Scientist: The target is an HPr domain-containing protein from Bacillota, possibly just one domain of it: MSEEKALVTIRNDVIHFRPIARLKDLGRKLDVDIYLSYQGETFSISSIIAITAWELQRGCQIEVLVRGTGDVSSELRTIVAFVEGGWGE

The starting nanobody is: EVQLLESGGGEVQPGGSLRLSCAASGFTFSSYAMSWYRQAPGKQREWVSVIISGGLTDYAESVKGRFTISRDNAKNTLYLQMSSLRAEDTAVYYCAKRNRGDDRGGAYWGQGTLVTVKP

Computed backbone of the complex, before any changes:
Amino acid sequence: MSEEKALVTIRNDVIHFRPIARLKDLGRKLDVDIYLSYQGETFSISSIIAITAWELQRGCQIEVLVRGTGDVSSELRTIVAFVEGGWGE
Amino acid sequence: EVQLLESGGGEVQPGGSLRLSCAASGFTFSSYAMSWYRQAPGKQREWVSVIISGGLTDYAESVKGRFTISRDNAKNTLYLQMSSLRAEDTAVYYCAKRNRGDDRGGAYWGQGTLVTVKP
Repeated sequence: MSEEKALVTIRNDVIHFRPIARLKDLGRKLDVDIYLSYQGETFSISSIIAITAWELQRGCQIEVLVRGTGDVSSELRTIVAFVEGGWGE
Repeated sequence: EVQLLESGGGEVQPGGSLRLSCAASGFTFSSYAMSWYRQAPGKQREWVSVIISGGLTDYAESVKGRFTISRDNAKNTLYLQMSSLRAEDTAVYYCAKRNRGDDRGGAYWGQGTLVTVKP
């Protein structure tokens, strides 16, 4: 197993349930596990309601961690681009 | 001023049940997501469960099917019904609220209530 991580800043006004579900689906398509950390708390992306409860807003900084069976650098870059691009909103 | 006061902890045998309460004041309780966390001695704090203002809930995998989070907005009270308790559930349990916006940072925490499941 390998893992890679990056800090990203939220650009959306607010992150609700649906953007989080889209990121979970992206992780499934890329065949990687995604974890998000905010203010000392870490959840798997599958914990959609727990992440929704963070009420992430523009300017919040989170850490994205990606785990997979091989080199996940390209998967992390894809996920970072998705998040920084507005979570499909 | 936000205040969170947990109660209902105690000693219980394996397989037993307890109900924790968290009395909340100083904010519009019904508008906020509320969470339970726990911390065993010598271990890191662990998220247990959340209920958002719309009533949807989520749970840590280790407690799914055994714990139920609920809220009574009329009483400004958060609950955690624990059943089928195991030794690994021994911990101080904390009620938590997270502010919207960043002027205060992280979550507000209560002082906790101790749950001990005897071996």

Colleague: All structures and binding outcomes here are computed predictions, not measurements.

Scientist: In the first trial, is mutating the binder with p.Ile52Thr and p.Gly101Ala deleterious?

Colleague: Yes, strongly, by prediction. In the parent, the best design so far, CDR2's Ile52 rests against target Ala53 and CDR3's Gly101 grazes target Gln57. Threonine reduces hydrophobic surface and alanine restricts the backbone, but the variant cannot be placed reliably, so the cause is uncertain.

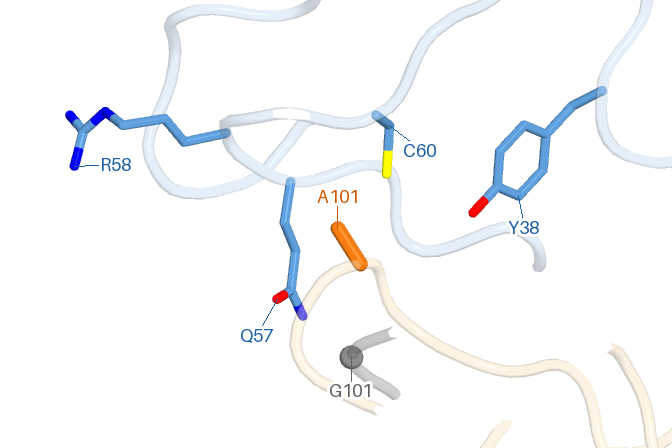
Binder p.Gly101Ala near target Tyr38, Gln57 and Cys60, with the old side chain gray, the new orange and target residues blue. Here and below, any dashes link polar atoms that lie close in one sampled model; only those that persist from model to model count as bonds in the text.

Scientist: Tag p.Val50Trp with p.Arg98Tyr: better, worse or tie?

Colleague: Far worse, as modelled, with no dependable binding position. Binder Val50 in CDR2 meets target Ile49 and Ala50, while Arg98 in CDR3 salt-bridges target Glu41 and touches target Trp54. Tryptophan may be too bulky, and tyrosine removes the charge.

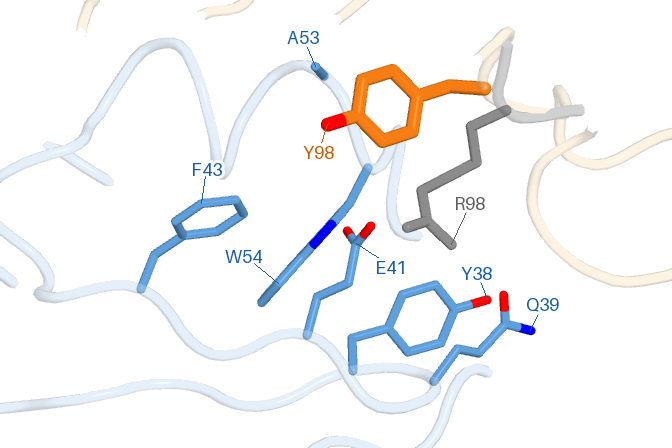
Binder p.Arg98Tyr overlaid on the parent's pose, near target Glu41 and Trp54.

Scientist: Would p.Ala33Leu with p.Arg98Leu be preferred over the parent?

Colleague: No, the parent is predicted to bind far better. Its CDR1 Ala33 sits against target Ala53, where leucine might crowd, and binder Leu98 cannot form a salt bridge. The variant's contacts are unresolved.

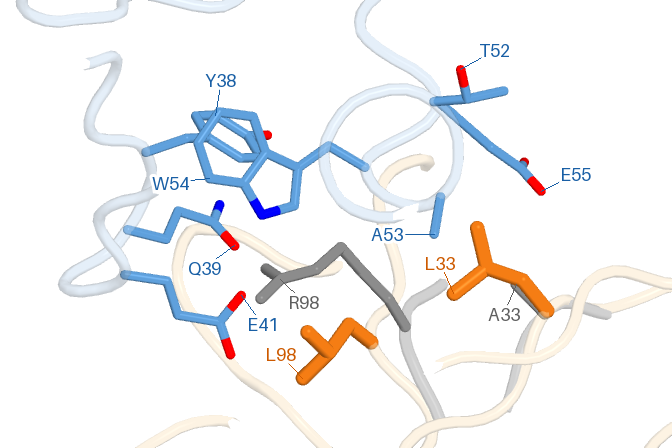
Binder p.Ala33Leu and p.Arg98Leu overlaid on the parent's pose, near target Glu41, Ala53 and Trp54.

Scientist: Does binding get worse or better with p.Asp58Pro and p.Gly105Glu?

Colleague: Much worse, the prediction says, with no convincing complex. Binder Asp58 in CDR2 lies against target Ile49, and Gly105 in CDR3 brushes target Gln39. Proline could distort the backbone, though glutamate's added charge and bulk may also matter.

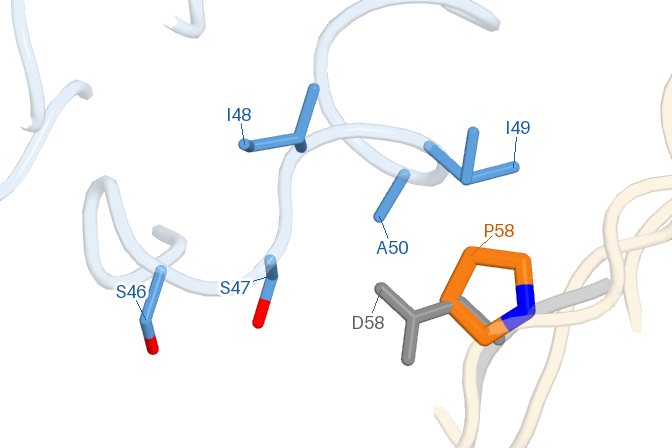
Binder p.Asp58Pro overlaid on the parent's pose, beside target Ser46 through Ala50.

Scientist: Choose a label for p.Asp58Asn with p.Gly101Gln: beneficial, detrimental or neutral.

Colleague: Severely detrimental, as computed. Asparagine keeps aspartate's size beside target Ile49 but loses its charge, and glutamine replaces a flexible glycine near target Gln57. Without a trustworthy structure, either could be responsible.

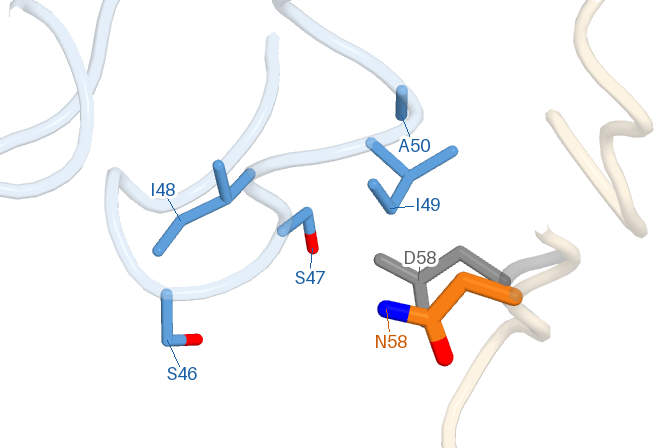
Binder p.Asp58Asn overlaid on the parent's pose, beside target Ser46 through Ala50.

Scientist: Quick check on p.Asp58Tyr with p.Arg98Ser: gain, loss or wash?

Colleague: A large predicted loss, with no settled placement. Tyrosine puts a big ring where aspartate meets target Ile49, and short, neutral serine cannot replace the salt bridge to target Glu41.

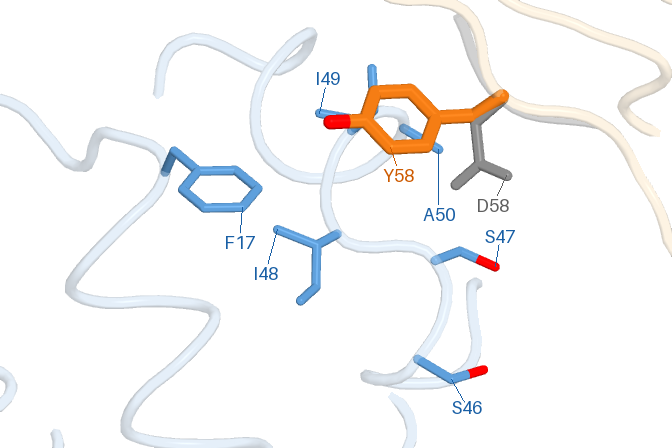
Binder p.Asp58Tyr overlaid on the parent's pose, near target Phe17 and Ser46 through Ala50.

Scientist: Is p.Asp102Gly with p.Arg104Pro deleterious?

Colleague: No, it is predicted to be advantageous, and becomes the parent. Neither original CDR3 residue holds a steady contact. Now the binder's Gly102 backbone hydrogen-bonds to target Tyr38, and its Gly101 gains a backbone-to-backbone bond with target Trp54. Binder Pro104 makes no lasting contact, but glycine's freedom and proline's rigidity may together reshape the loop.

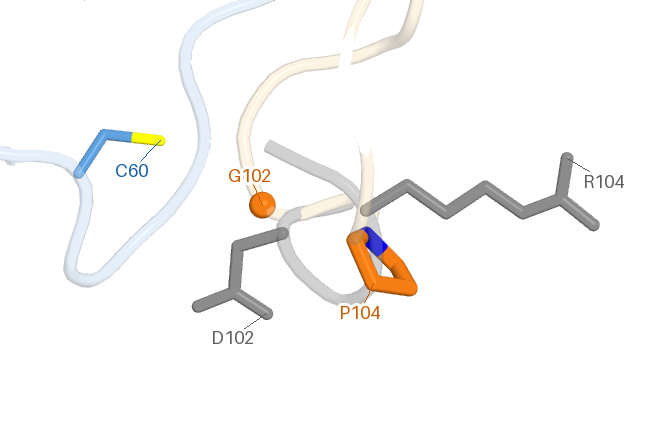
Binder p.Asp102Gly and p.Arg104Pro, shown with target Cys60.

Scientist: Tag p.Asp103Ser with p.Gly106Leu: better, worse or tie?

Colleague: Far better, as modelled, and both carry forward. These CDR3 positions have no steady contacts beforehand. Binder Leu106 now nestles against target Tyr38, Gln39 and Glu41, and binder Ser103, Gly105 and Leu106 make backbone hydrogen bonds to target Gln39. Leucine plausibly anchors the loop by burying surface, though serine's share cannot be separated. Elsewhere, binder Asp58 gains a bond to target Ile49's backbone, while binder Arg100 stops packing against target Glu55.

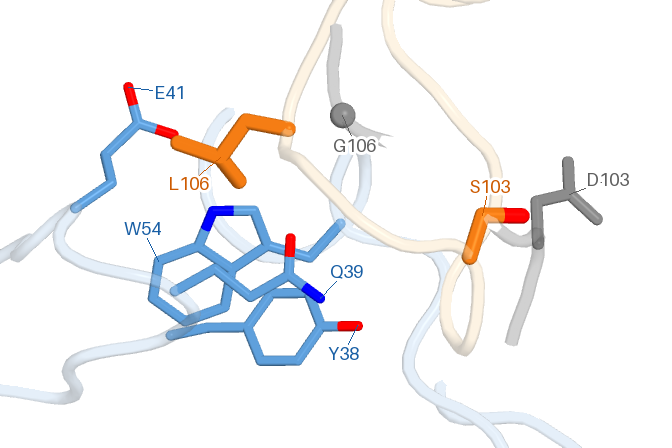
Binder p.Asp103Ser and p.Gly106Leu near target Tyr38, Gln39 and Glu41, with the old binder overlaid on the new pose.

Scientist: Would p.Ile52Thr with p.Leu106Phe be preferred over this parent?

Colleague: No, the parent is expected to bind far better. Binder Thr52 only skims target Ile49 and Ala53, which isoleucine packs against. Binder Phe106 still meets target Gln39 and Glu41, but loses target Tyr38 and the backbone bond. Hydrogen bonds from binder Asp58 and Ser103 also drop out, suggesting poorer seating of both loops.

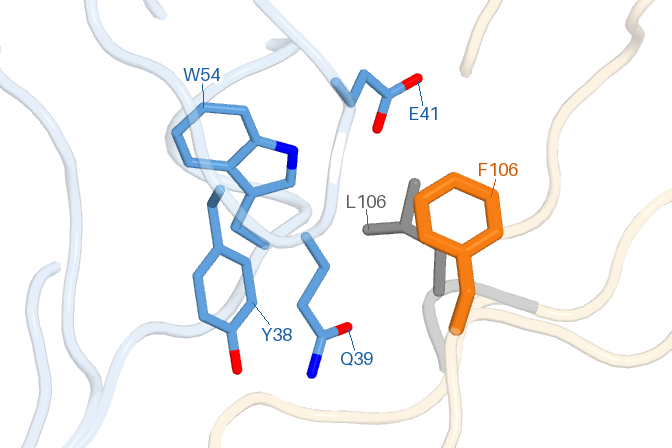
Binder p.Leu106Phe near target Tyr38, Gln39, Glu41 and Trp54.

Scientist: Does binding get worse or better with p.Arg98Glu and p.Gly101Tyr?

Colleague: Much worse, by prediction, and no reliable complex emerges. Glutamate probably repels target Glu41, arginine's partner. Tyrosine may disturb binder Gly101's backbone bonds to target Trp54 and Glu55.

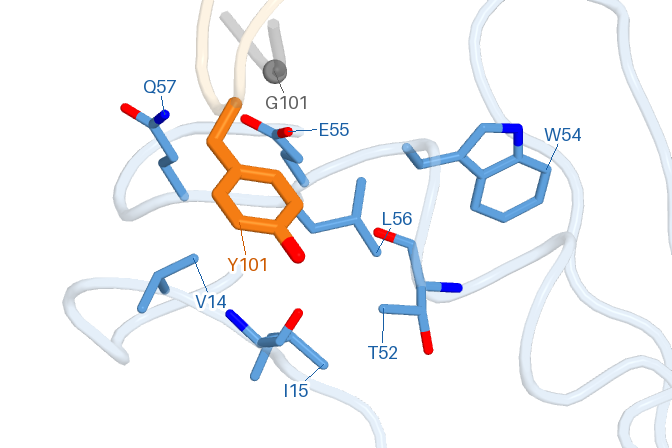
Binder p.Gly101Tyr overlaid on the parent's pose, near target Trp54, Glu55 and Gln57.

Scientist: Label p.Arg98Lys with p.Gly101Phe: beneficial, detrimental or neutral?

Colleague: Detrimental, as computed, although lysine keeps the salt bridge to target Glu41. Binder Phe101 makes backbone bonds to target Glu55 and Gln57, while binder Gly102 takes over those to target Trp54 and Glu55. Backbone bonds to target Gln39 disappear, suggesting that the loop shifts at a cost.

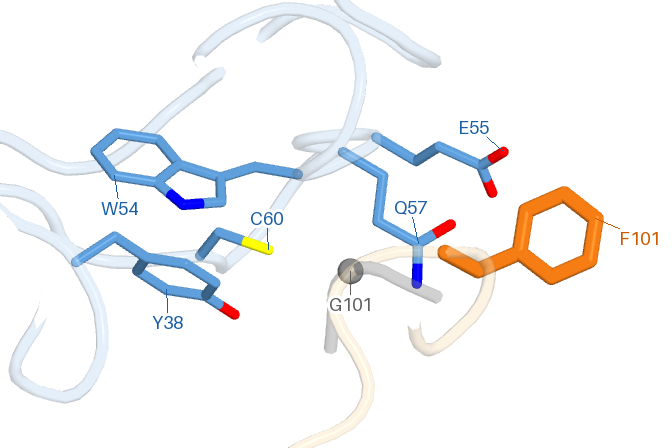
Binder p.Gly101Phe near target Trp54, Glu55 and Gln57.

Scientist: Quick check on p.Ile52Val with p.Thr57Ile: gain, loss or wash?

Colleague: A predicted loss. The shorter valine keeps target Ala53 but loses target Ile49, which CDR2 position 57 only grazes with either side chain. Binder Asp58 also loses target Ser47 and its bond to target Ile49, so isoleucine's reach at 52 may help seat CDR2.

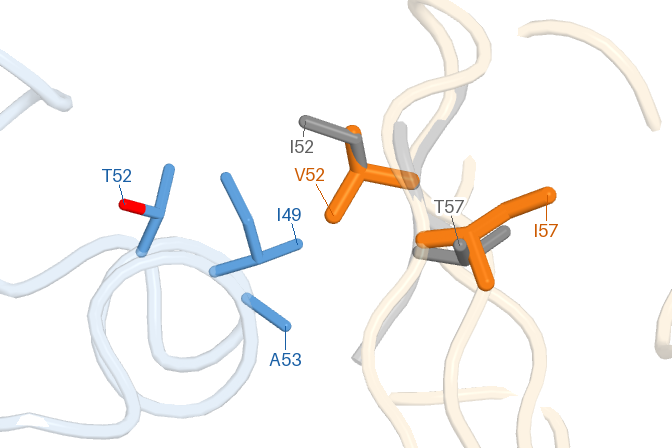
Binder p.Ile52Val and p.Thr57Ile near target Ile49, Thr52 and Ala53.

Scientist: Is p.Asp58Glu with p.Gly105His deleterious?

Colleague: No, it is predicted to be roughly neutral, so the parent stays. Binder Asp58 bonds to the backbone of target Ile48, Ile49 and Ala50, at a helix's start, where exposed amides suit a carboxylate. Glutamate retains the latter two bonds. Binder His105 loses the backbone bond to target Gln39, and binder Leu106 stops packing there, at little apparent net cost.

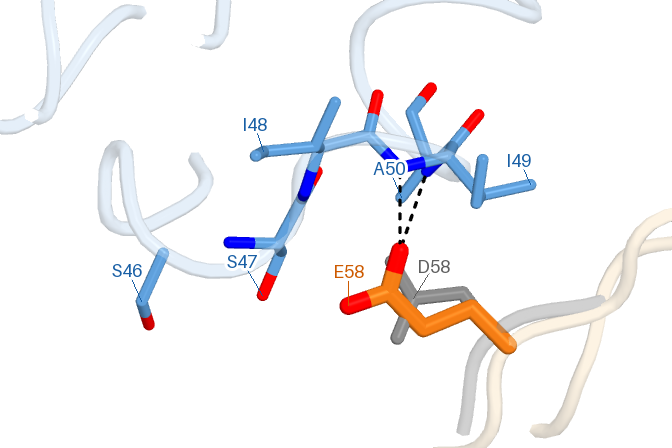
Binder p.Asp58Glu beside target Ser46 through Ala50.

Scientist: Tag p.Asp58Glu with p.Leu106Pro: better, worse or tie?

Colleague: Far worse, as modelled. Binder Glu58 preserves the helix hydrogen bonds, but Pro106 loses leucine's hold on target Tyr38, Gln39 and Glu41. Since glutamate is tolerated in the previous trial, proline is the likelier cause, though it is not tested alone.

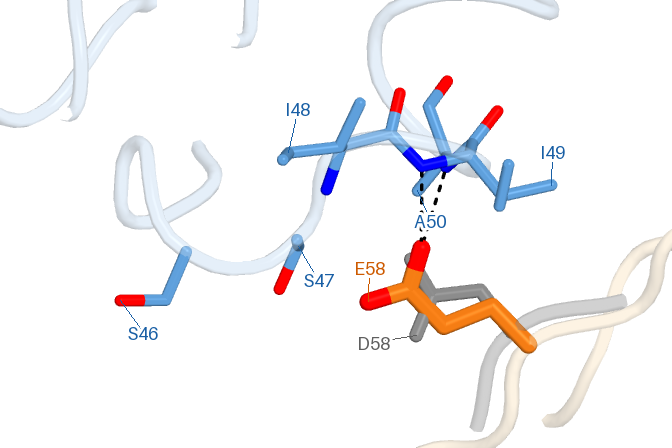
Binder p.Asp58Glu with target Ser47, Ile48, Ile49 and Ala50.

Scientist: Would p.Gly101Lys with p.Gly105Gln be preferred over the parent?

Colleague: No, predicted binding strongly favors the parent. Binder Lys101 trades backbone bonds to target Trp54 and Glu55 for glancing contact with target Gln57 through Cys60. Binder Gln105 loses target Gln39, and binder Gly102 its bond to target Tyr38. The longer side chains may keep the loop from lying close.

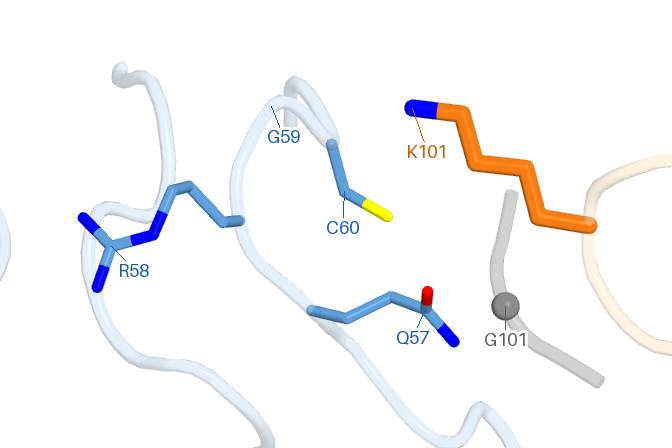
Binder p.Gly101Lys near target Gln57 through Cys60, with the old binder overlaid on the new pose.

Scientist: Does binding get worse or better with p.Ile52Gln and p.Asp58Ser?

Colleague: Much worse, by prediction, with placement uncertain. Glutamine brings a polar amide to nonpolar target Ile49 and Ala53, and serine probably lacks the reach and charge to cap the helix as aspartate does.

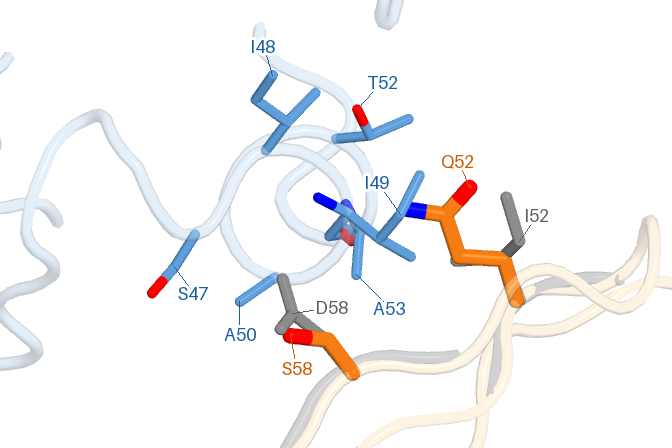
Binder p.Ile52Gln and p.Asp58Ser overlaid on the parent's pose, near target Ser47, Ile49 and Ala53.

Scientist: Label p.Ala33Ile with p.Ile52Thr: beneficial, detrimental or neutral?

Colleague: Strongly detrimental, as computed, leaving no credible complex to inspect. Binder Ala33 lightly touches target Ala53, where isoleucine may not fit, and threonine probably weakens the packing against target Ile49 and Ala53.

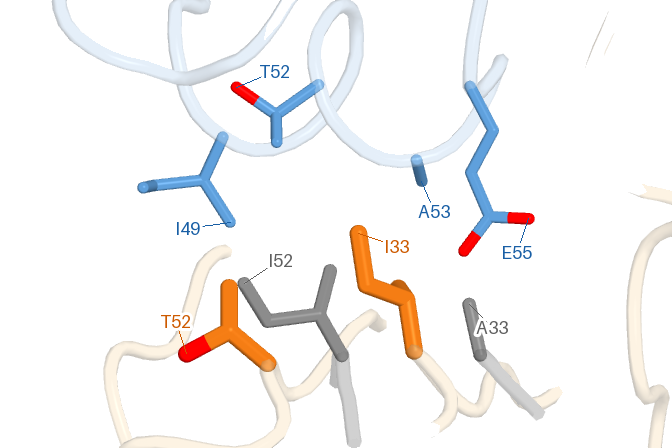
Binder p.Ala33Ile and p.Ile52Thr near target Ile49, Thr52 and Ala53.

Scientist: Which design ranks best overall?

Colleague: The one carrying p.Asp102Gly, p.Asp103Ser, p.Arg104Pro and p.Gly106Leu, predicted with a confident interface to bind far better than the start: EVQLLESGGGEVQPGGSLRLSCAASGFTFSSYAMSWYRQAPGKQREWVSVIISGGLTDYAESVKGRFTISRDNAKNTLYLQMSSLRAEDTAVYYCAKRNRGGSPGLAYWGQGTLVTVKP

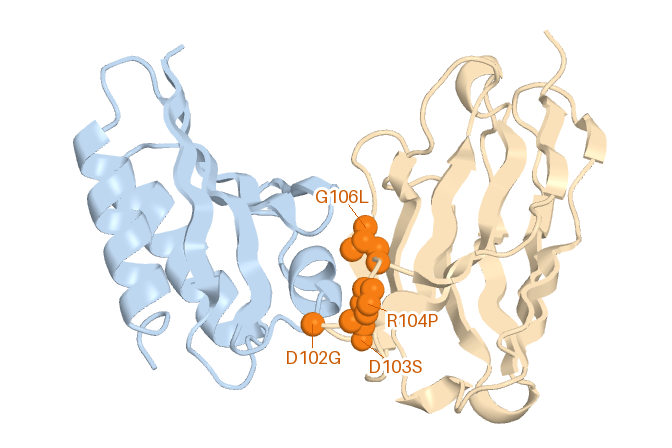
The final complex, with the target pale blue, the binder pale orange and side chains differing from the start as orange spheres.

Scientist: What does this target want from a binder?

Colleague: The predictions favor hydrophobic cover over target Phe43, Ile49, Ala50 and Ala53, supplied by binder Trp47, Val50, Ile52 and Leu56, plus a carboxylate at binder position 58 to cap the helix. Target Glu41 takes a positive charge from binder Arg98 and a hydrogen bond from binder Tyr37, while target Glu55 pairs with binder Arg100.

They also favor a close-lying CDR3, with small residues at 101 to 103 allowing backbone hydrogen bonds, and leucine at 106 against target Tyr38, Gln39 and Glu41. Because the mutations come in pairs, individual preferences are inferences. On that basis, avoid bulk at binder positions 33, 50 and 101, shorter or polar residues at 52, loss of the charge at 58 or 98, and proline or phenylalanine at 106.